The target is a dinitrogenase iron-molybdenum cofactor biosynthesis domain-containing protein from unclassified Bacteroidota.

Target sequence: MSIIGITTTLNNIEKGYVDLSFGRCEYFLILNTEKTSFEFYENIYKKNKDNAGIDSIEFLKQKGVDMIITGNIGSKVMECIDRYKIRLIIAKENNLKLDNIIKKLKLN

Starting binder sequence: EEVREITLEEMSELSNFTEEELQFIIELFAGKPDVDEDNVEVFLLGKTKNSLFFELKIEKGPGEYVYGYISSPVKQ

Predicted structure:
């Protein structure tokens, strides 16, 4: 059982997709699979000149995320993921729909 | 150093993913349910001090492939 962080294009399960930009995604979706709950957060770091990725990974860590579904990740963020022992799923295509993820995880 | 093909069972034994979680991930990348394990090739790409890196090559239709990339903490 996990707390899963997903970078998303919209704050809407039916219309949103996984956003392939980790640190500059539009939203974070936090899924708690034990509580069968989810919550969206606006990515307040996306416009930072520097360290958007680092600030994003620290935010997710503070939320207790132990598995991330996203796209491109820079080496500095990868180092943090490595150190934090977070499981990482990297999508290369921008067609991963959020409602399909929710259905497969039985979060209905 | 050399990329090594492994089985899906082997990936589950090496990583912090269960076979059920891997099936979910395979279906997520393929965009469809019930992907046959025979249509999934697994490659161990490398290892750091803390993590293992994998590539999944998934045949989602005749001659149609999608690739997924996964990082897992090493088991201690």
């Amino acid at each position: 059982m996990s707390i899963i962080g997903i970078t998303t294009t919209l704050n809407n399960i039916e219309k949103g997709y996984v956003d392939l930009s980790f640190g500059r995604c539009e939203y974070f979706l936090i899924l708690n699979t034990e509580k069968t709950s989810f919550e969206f957060y606006e990515n307040i770091y996306k416009k930072n000149k520097d360290n958007a990725g680092i600030d994003s990974i620290e935010f997710l860590k503070q939320k207790g995320v132990d598995m991330i579904i996203t796209g491109n990740i820079g080496s500095k963020v990868m180092e943090c993921i490595d150190r934090y022992k977070i499981r990482l799923i990297i999508a290369k295509e921008n067609n991963l729909k959020l409602d399909n993820i929710i259905k497969k995880l039985k979060l209905n | 150093e050399e990329v090594r093909e492994i089985t899906l069972e082997e990936m589950s034994e090496l990583s912090n993913f269960t076979e059920e979680e891997l099936q979910f991930i395979i279906e997520l990348f393929a965009g469809k349910p019930d992907v046959d394990e025979d249509n999934v090739e697994v490659f161990l790409l490398g290892k750091t001090k803390n993590s293992l890196f994998f590539e999944l090559k998934i045949e989602k239709g005749p001659g149609e492939y999608v690739y997924g990339y996964i990082s897992s903490p090493v088991k201690q």

All structures and binding effects are predictions from modelled interfaces, not measurements.

## Variant 1

Swapping binder Phe17 to Trp and Tyr69 to Arg brings a predicted loss in affinity. Trp17, in a loop, keeps the contacts with target Met67, Arg87 and Ile89. Arg69 preserves the strand's backbone hydrogen bond to target Ile90, but places a positive charge beside target Lys92, where tyrosine had rested. Repulsion may contribute, despite a new salt bridge from binder Glu55 to that lysine.

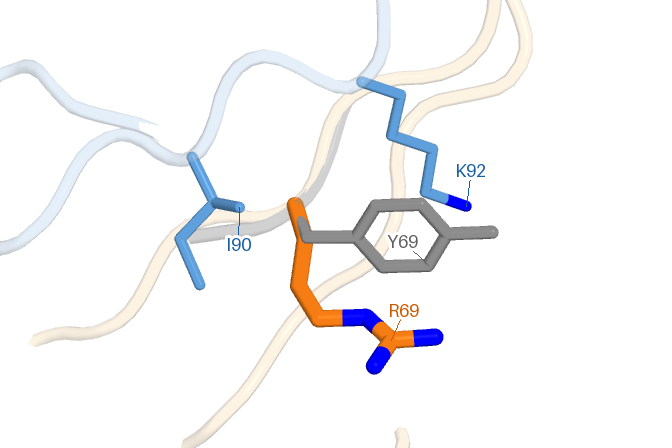
Tyr69 to Arg near target Ile90 and Lys92, with the old side chain gray, the new one orange and target residues blue. The close-ups each come from a single predicted structure, whose polar contacts are dashed; the description keeps to bonds found in a majority of the models.

## Variant 2

The mutant with Glu21 to Pro and Thr48 to Asp should bind far less avidly than the parent sequence. Pro21 gives up the salt bridge to target Arg87 and may distort the binder's second helix. Loop residue 48, previously just grazing target Asp82, now confronts it with another negative charge.

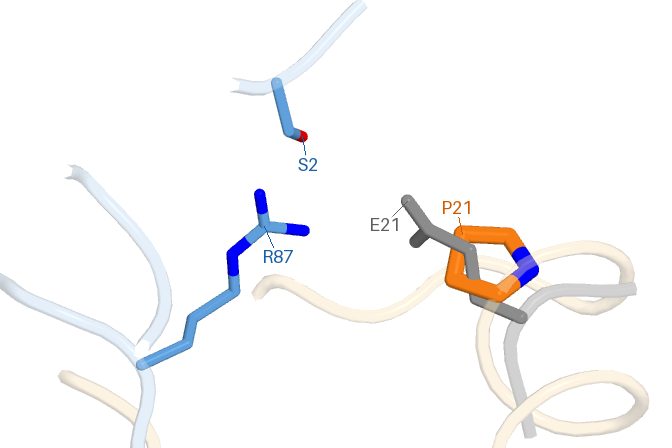
Glu21 to Pro near target Ser2 and Arg87.

## Variant 3

Ser51 to Phe with Pro73 to Lys carries a large predicted loss in affinity. In the parent sequence, Ser51 hydrogen-bonds to target Asp82, and Pro73 lies against target Lys85, Ile86 and Arg87. The variant cannot be placed reliably, but a lysine would plausibly be unwelcome beside those basic residues.

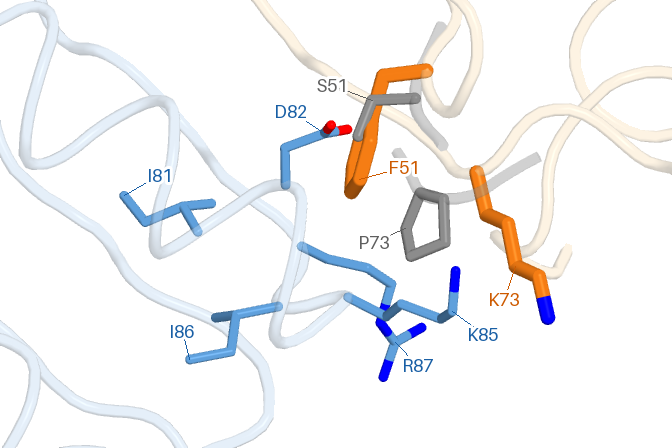
Pro73 to Lys and Ser51 to Phe near target Asp82, Lys85 and Arg87.

## Variant 4

Asn16 to Ser, Phe17 to Gly and Leu28 to Lys presumably make the binder far inferior to the parent sequence. No dependable complex emerges. Glycine removes the ring that covered target Met67, Arg87 and Ile89, while lysine brings charge to a helical position that faced the nonpolar target residues Leu96 and Ile101.

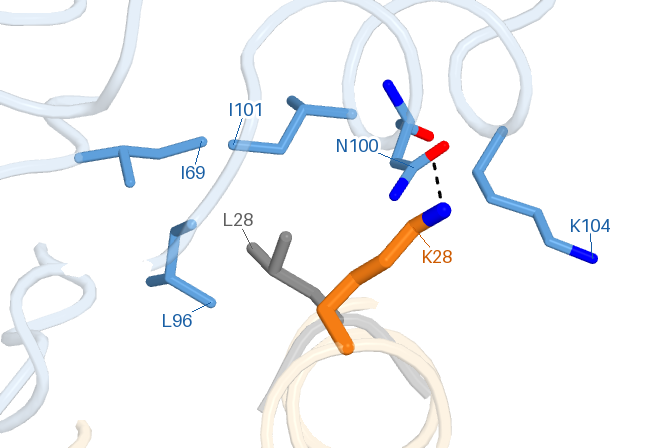
Leu28 to Lys near target Leu96, Ile101 and Lys104.

## Variant 5

For Glu21 to Asp with Glu27 to Asp, the computed consequence for complex formation is a loss. Both swaps shorten acidic side chains on the binder's second helix. Asp21 retains the salt bridge to target Arg87, whereas Asp27 touches target Lys104 without bridging to it. The cost cannot be assigned to either swap.

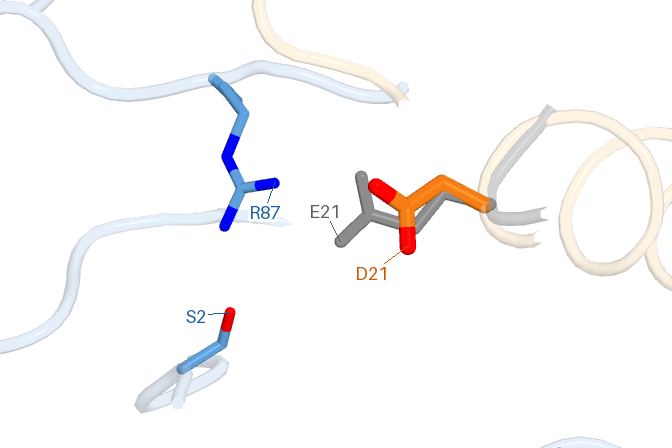
Glu21 to Asp near target Ser2 and Arg87.

## Variant 6

The mutant with Glu21 to Ser, Phe24 to Met and Leu28 to Ile should bind about as well as the parent sequence, which is retained. Ser21 loses the bridge to target Arg87, and Met24 only skims the target where phenylalanine covered Lys104 and Leu105. Ile28 stays against target Ile101, exchanging Leu96 for Lys104. Neither the bridge nor the ring appears indispensable in this combination.

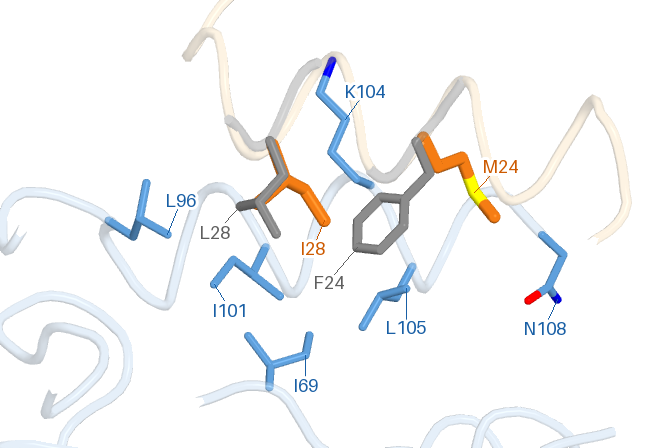
Leu28 to Ile and Phe24 to Met near target Ile101, Lys104 and Leu105.

## Variant 7

Asn16 to Lys with Phe53 to Tyr gives a predicted gain in affinity, and this variant becomes the parent sequence. Lys16 keeps the backbone hydrogen bond to target Arg87, and Tyr53, on the binder's second strand, rests against target Met78 as phenylalanine did. These nearly unchanged contacts do not explain the gain.

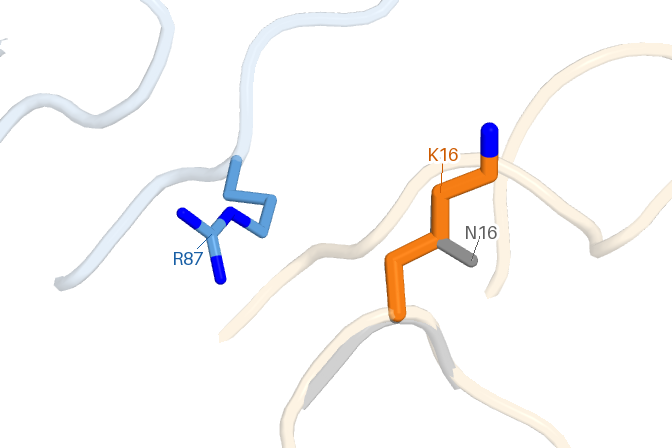
Asn16 to Lys near target Arg87.

## Variant 8

Glu21 to Tyr and Asn50 to Thr presumably leave the binder far inferior to the parent sequence. Tyr21 trades the bridge to target Arg87 for a hydrogen bond to target Ser2 and contact with Met67. Binder loop residues 48 and 50 both lose their hydrogen bonds to target Asp82. Although binder Tyr53 gains one, disruption of this polar cluster may be costly.

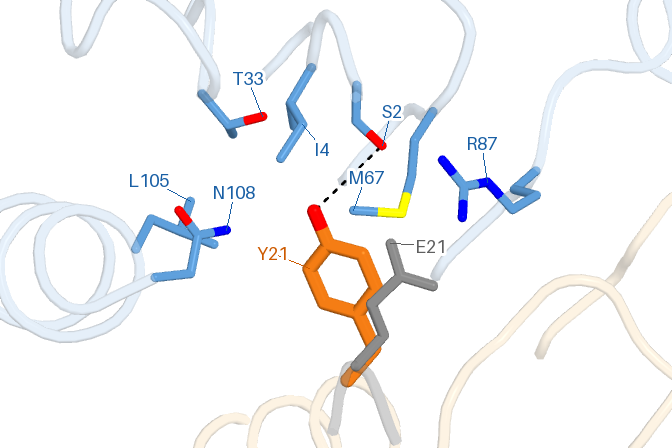
Glu21 to Tyr near target Ser2, Met67 and Arg87.

## Variant 9

Together, Glu27 to Asp, Phe29 to Val and Ser71 to Ala are predicted to favor complex formation, and all are carried forward. Asp27 loses the bridge to target Lys104, Val29 withdraws from target Ile89, Ile90 and Ala91, and Ala71 keeps the backbone hydrogen bond to target Leu88. Meanwhile, binder Phe24 and Leu28 both reach target Ile69, and Phe24 adds Ile101. Removing the bulky ring may let the helix settle into this hydrophobic patch.

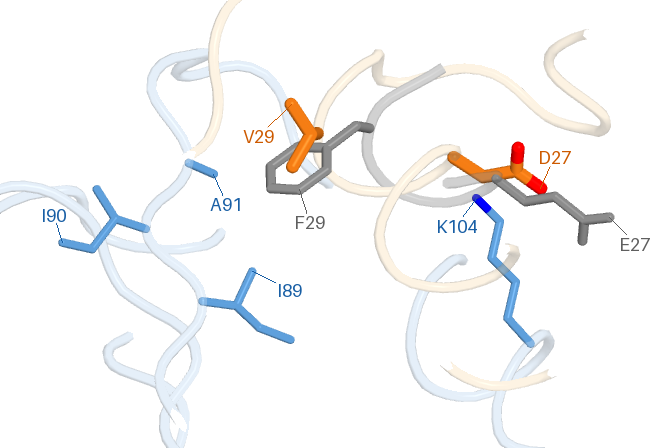
Phe29 to Val and Glu27 to Asp near target Ile89, Ile90, Ala91 and Lys104.

## Variant 10

The mutant with Lys16 to Arg and Asp27 to Glu should bind much as the parent sequence does, and is not adopted. Arg16 maintains the backbone hydrogen bond to target Arg87, and Glu27 restores the bridge to target Lys104. That exposed charge pair seems to add little, perhaps because water competes for both partners.

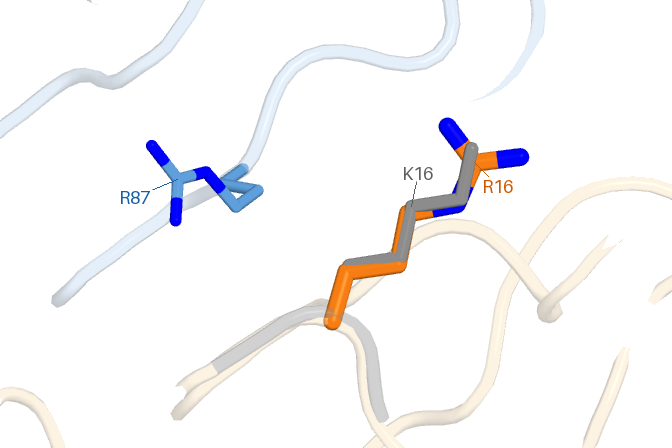
Lys16 to Arg near target Arg87.

## Variant 11

Phe17 to Tyr, Leu28 to Asn and Tyr53 to Lys bring a large predicted loss in affinity. The binding geometry is unresolved, but every swap adds polarity where the parent sequence meets nonpolar target residues: Met67 at binder position 17, Ile69 and Ile101 at 28, and Met78 at 53.

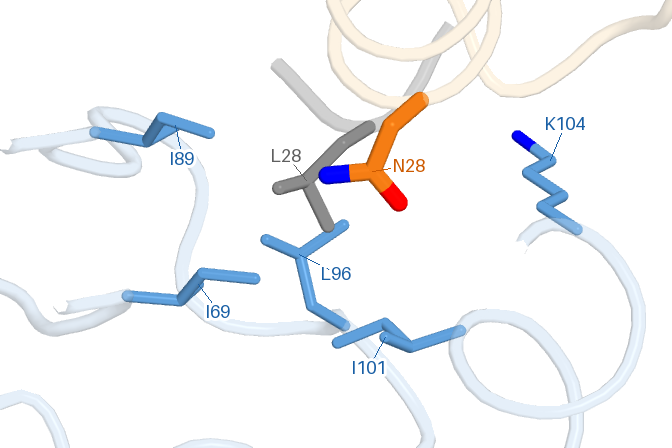
Leu28 to Asn near target Ile69, Leu96 and Ile101.

## Variant 12

Ile25 to Thr and Pro73 to Leu presumably make the binder inferior to the parent sequence. Thr25 still meets target Ile89, though with less nonpolar surface. Leu73 keeps target Lys85 but loses Ile86 and Arg87, suggesting that the compact proline ring fits this target loop more closely.

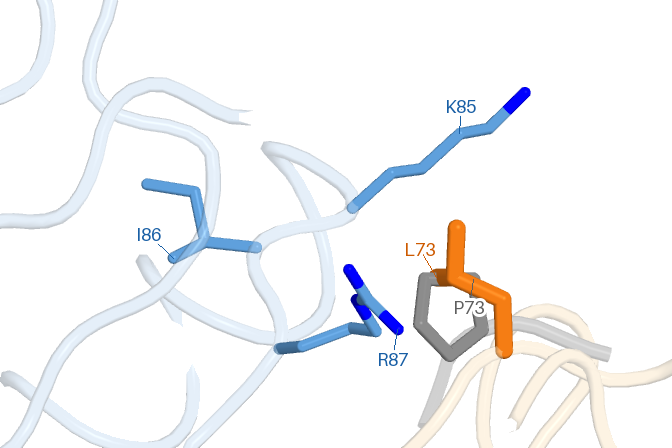
Pro73 to Leu near target Lys85, Ile86 and Arg87.

## Variant 13

For Lys32 to Asn with Asn50 to Ser, the modelled effect on complex formation is a loss. Neither residue at position 32 engages the target consistently. Ser50 still hydrogen-bonds to target Asp82, but lacks asparagine's close fit against Asp82 and Lys85, a plausible cause. Binder Lys60 also loses its bridge to target Glu93.

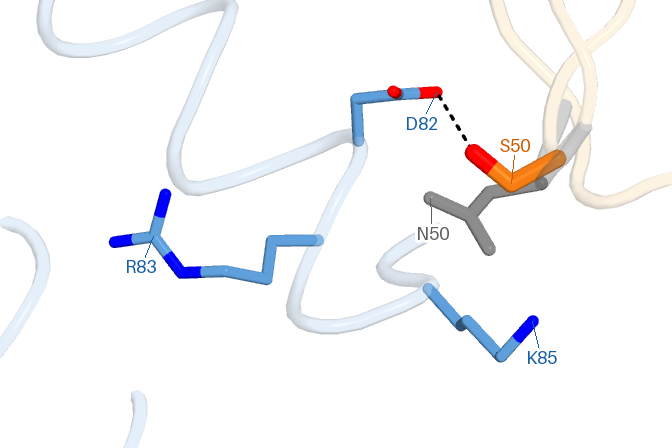
Asn50 to Ser near target Asp82, Arg83 and Lys85.

## Variant 14

The mutant with Phe17 to Tyr, Glu21 to Ser and Ile25 to Phe should bind far less avidly than the parent sequence. Tyr17 keeps target Met67 and Arg87, and Phe25 adds Met67 to its Ile89 contact. However, target Arg87 loses its bonds to binder positions 16 and 21. Since Ser21 was tolerated in variant 6, crowding by the larger side chains may contribute.

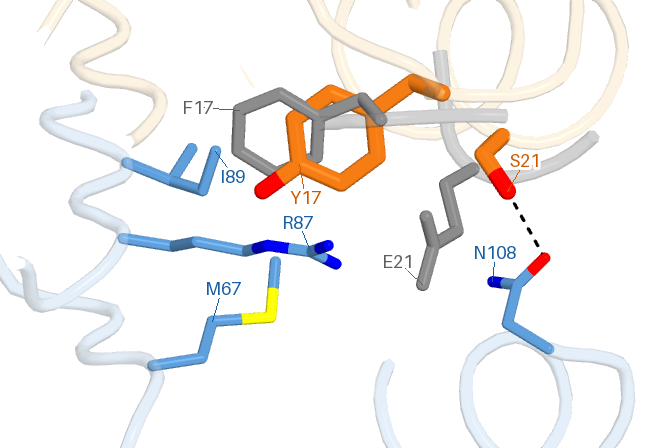
Phe17 to Tyr and Glu21 to Ser near target Met67, Arg87 and Ile89.

## Variant 15

Gly31 to Asn with Ser51 to Met gives a predicted gain in affinity, yielding a new parent sequence. Where glycine only brushed target Leu96, loop residue Asn31 lies against it and hydrogen-bonds to the backbone and side chain of target Asn95. Met51 extends over target Asp82 and Lys85, which serine hardly engaged. Both swaps appear to fill unused space at the interface's edges.

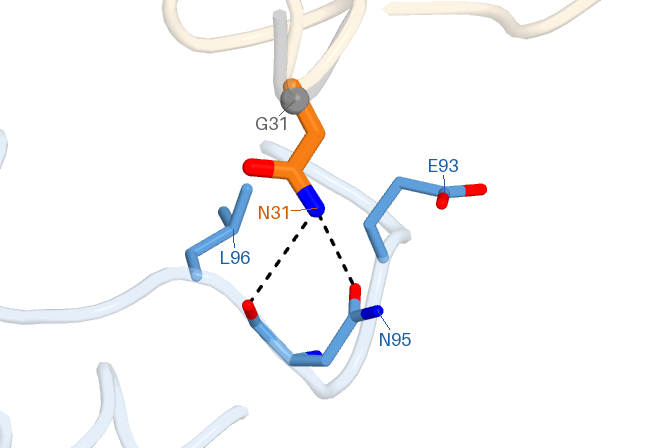
Gly31 to Asn near target Glu93, Asn95 and Leu96.

## Variant 16

Phe17 to Tyr, Leu28 to Asp and Tyr69 to Met presumably make the binder far inferior to the parent sequence. Asp28 keeps target Ile101 but loses Ile69 and Leu96, and a charge probably suits this patch poorly. Met69 preserves the backbone bond to target Ile90 while exchanging Lys92 for Met78. Tyr17 touches target Met67 and Arg87, but binder Lys16 again loses its bond to Arg87.

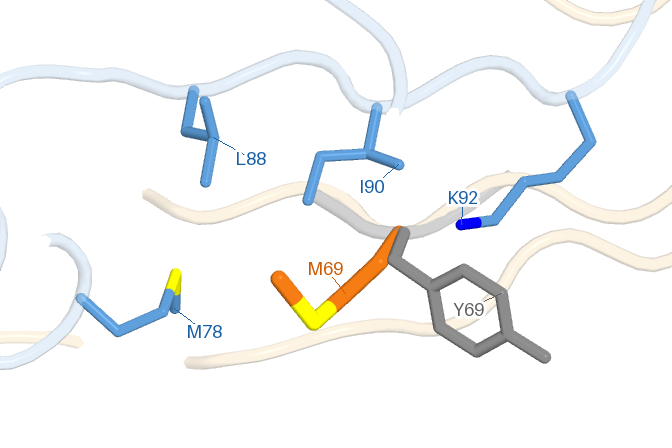
Tyr69 to Met near target Met78, Ile90 and Lys92.

## Variant 17

For Asn50 to Leu with Tyr67 to Arg, the predicted consequence for complex formation is a large loss. The model finds no reliable arrangement. Leucine cannot reproduce Asn50's side-chain hydrogen bonding to target Asp82, and arginine would bring positive charge near target Lys92, which binder Tyr67 only skirted.

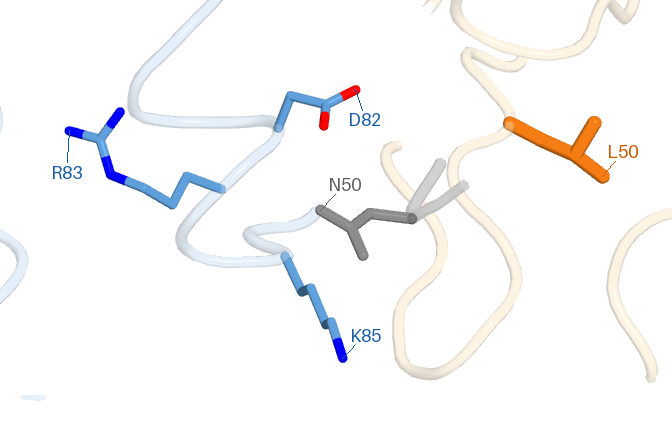
Asn50 to Leu, overlaid on the parent sequence's pose, near target Asp82, Arg83 and Lys85.

## Final design

The best design is variant 15, which includes the swaps of variants 7 and 9. It has a confidently modelled interface and is predicted to bind far better than the starting binder.

Final binder sequence: EEVREITLEEMSELSKFTEEELQFIIDLVANKPDVDEDNVEVFLLGKTKNMLYFELKIEKGPGEYVYGYIASPVKQ

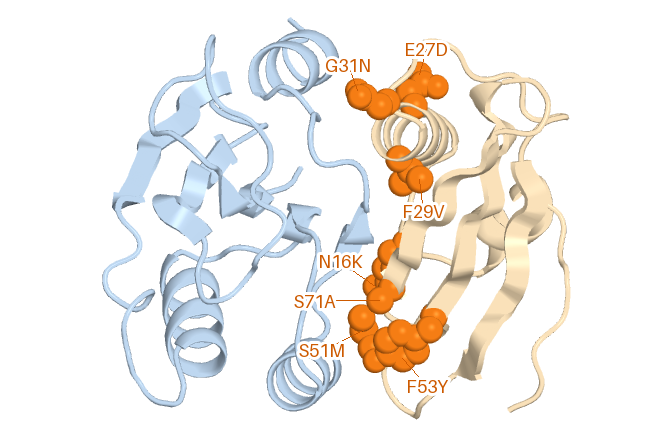
The final complex, with the target pale blue, the binder pale orange and side chains that differ from the start as orange spheres.

The predictions favor a binder strand paired with target Leu88 and Ile90 through the backbones of binder residues 71 and 69, alongside a hydrophobic helix face. On that face, binder Phe24 and Leu28 cover the patch around target Ile69 and Ile101, and Ile25 meets target Ile89. Position 28 favors a branched nonpolar side chain, and position 29 accommodates a small one.

Around this core, the models favor binder Asn50 and Tyr53 hydrogen-bonding to target Asp82, Met51 lying alongside, and Asn31 bonding to target Asn95. Binder Phe17 and Pro73 flank target Arg87, and every variant replacing either fares worse. The salt bridges from binder positions 21 and 27 to target Arg87 and Lys104, both present in the final model, appear less essential.

The predictions disfavor polar or charged residues at binder position 28, replacement of Asn50, proline at position 21, acids beside target Asp82, and positive charges near target Lys85 or Lys92. Because every variant combines swaps, these preferences remain inferences.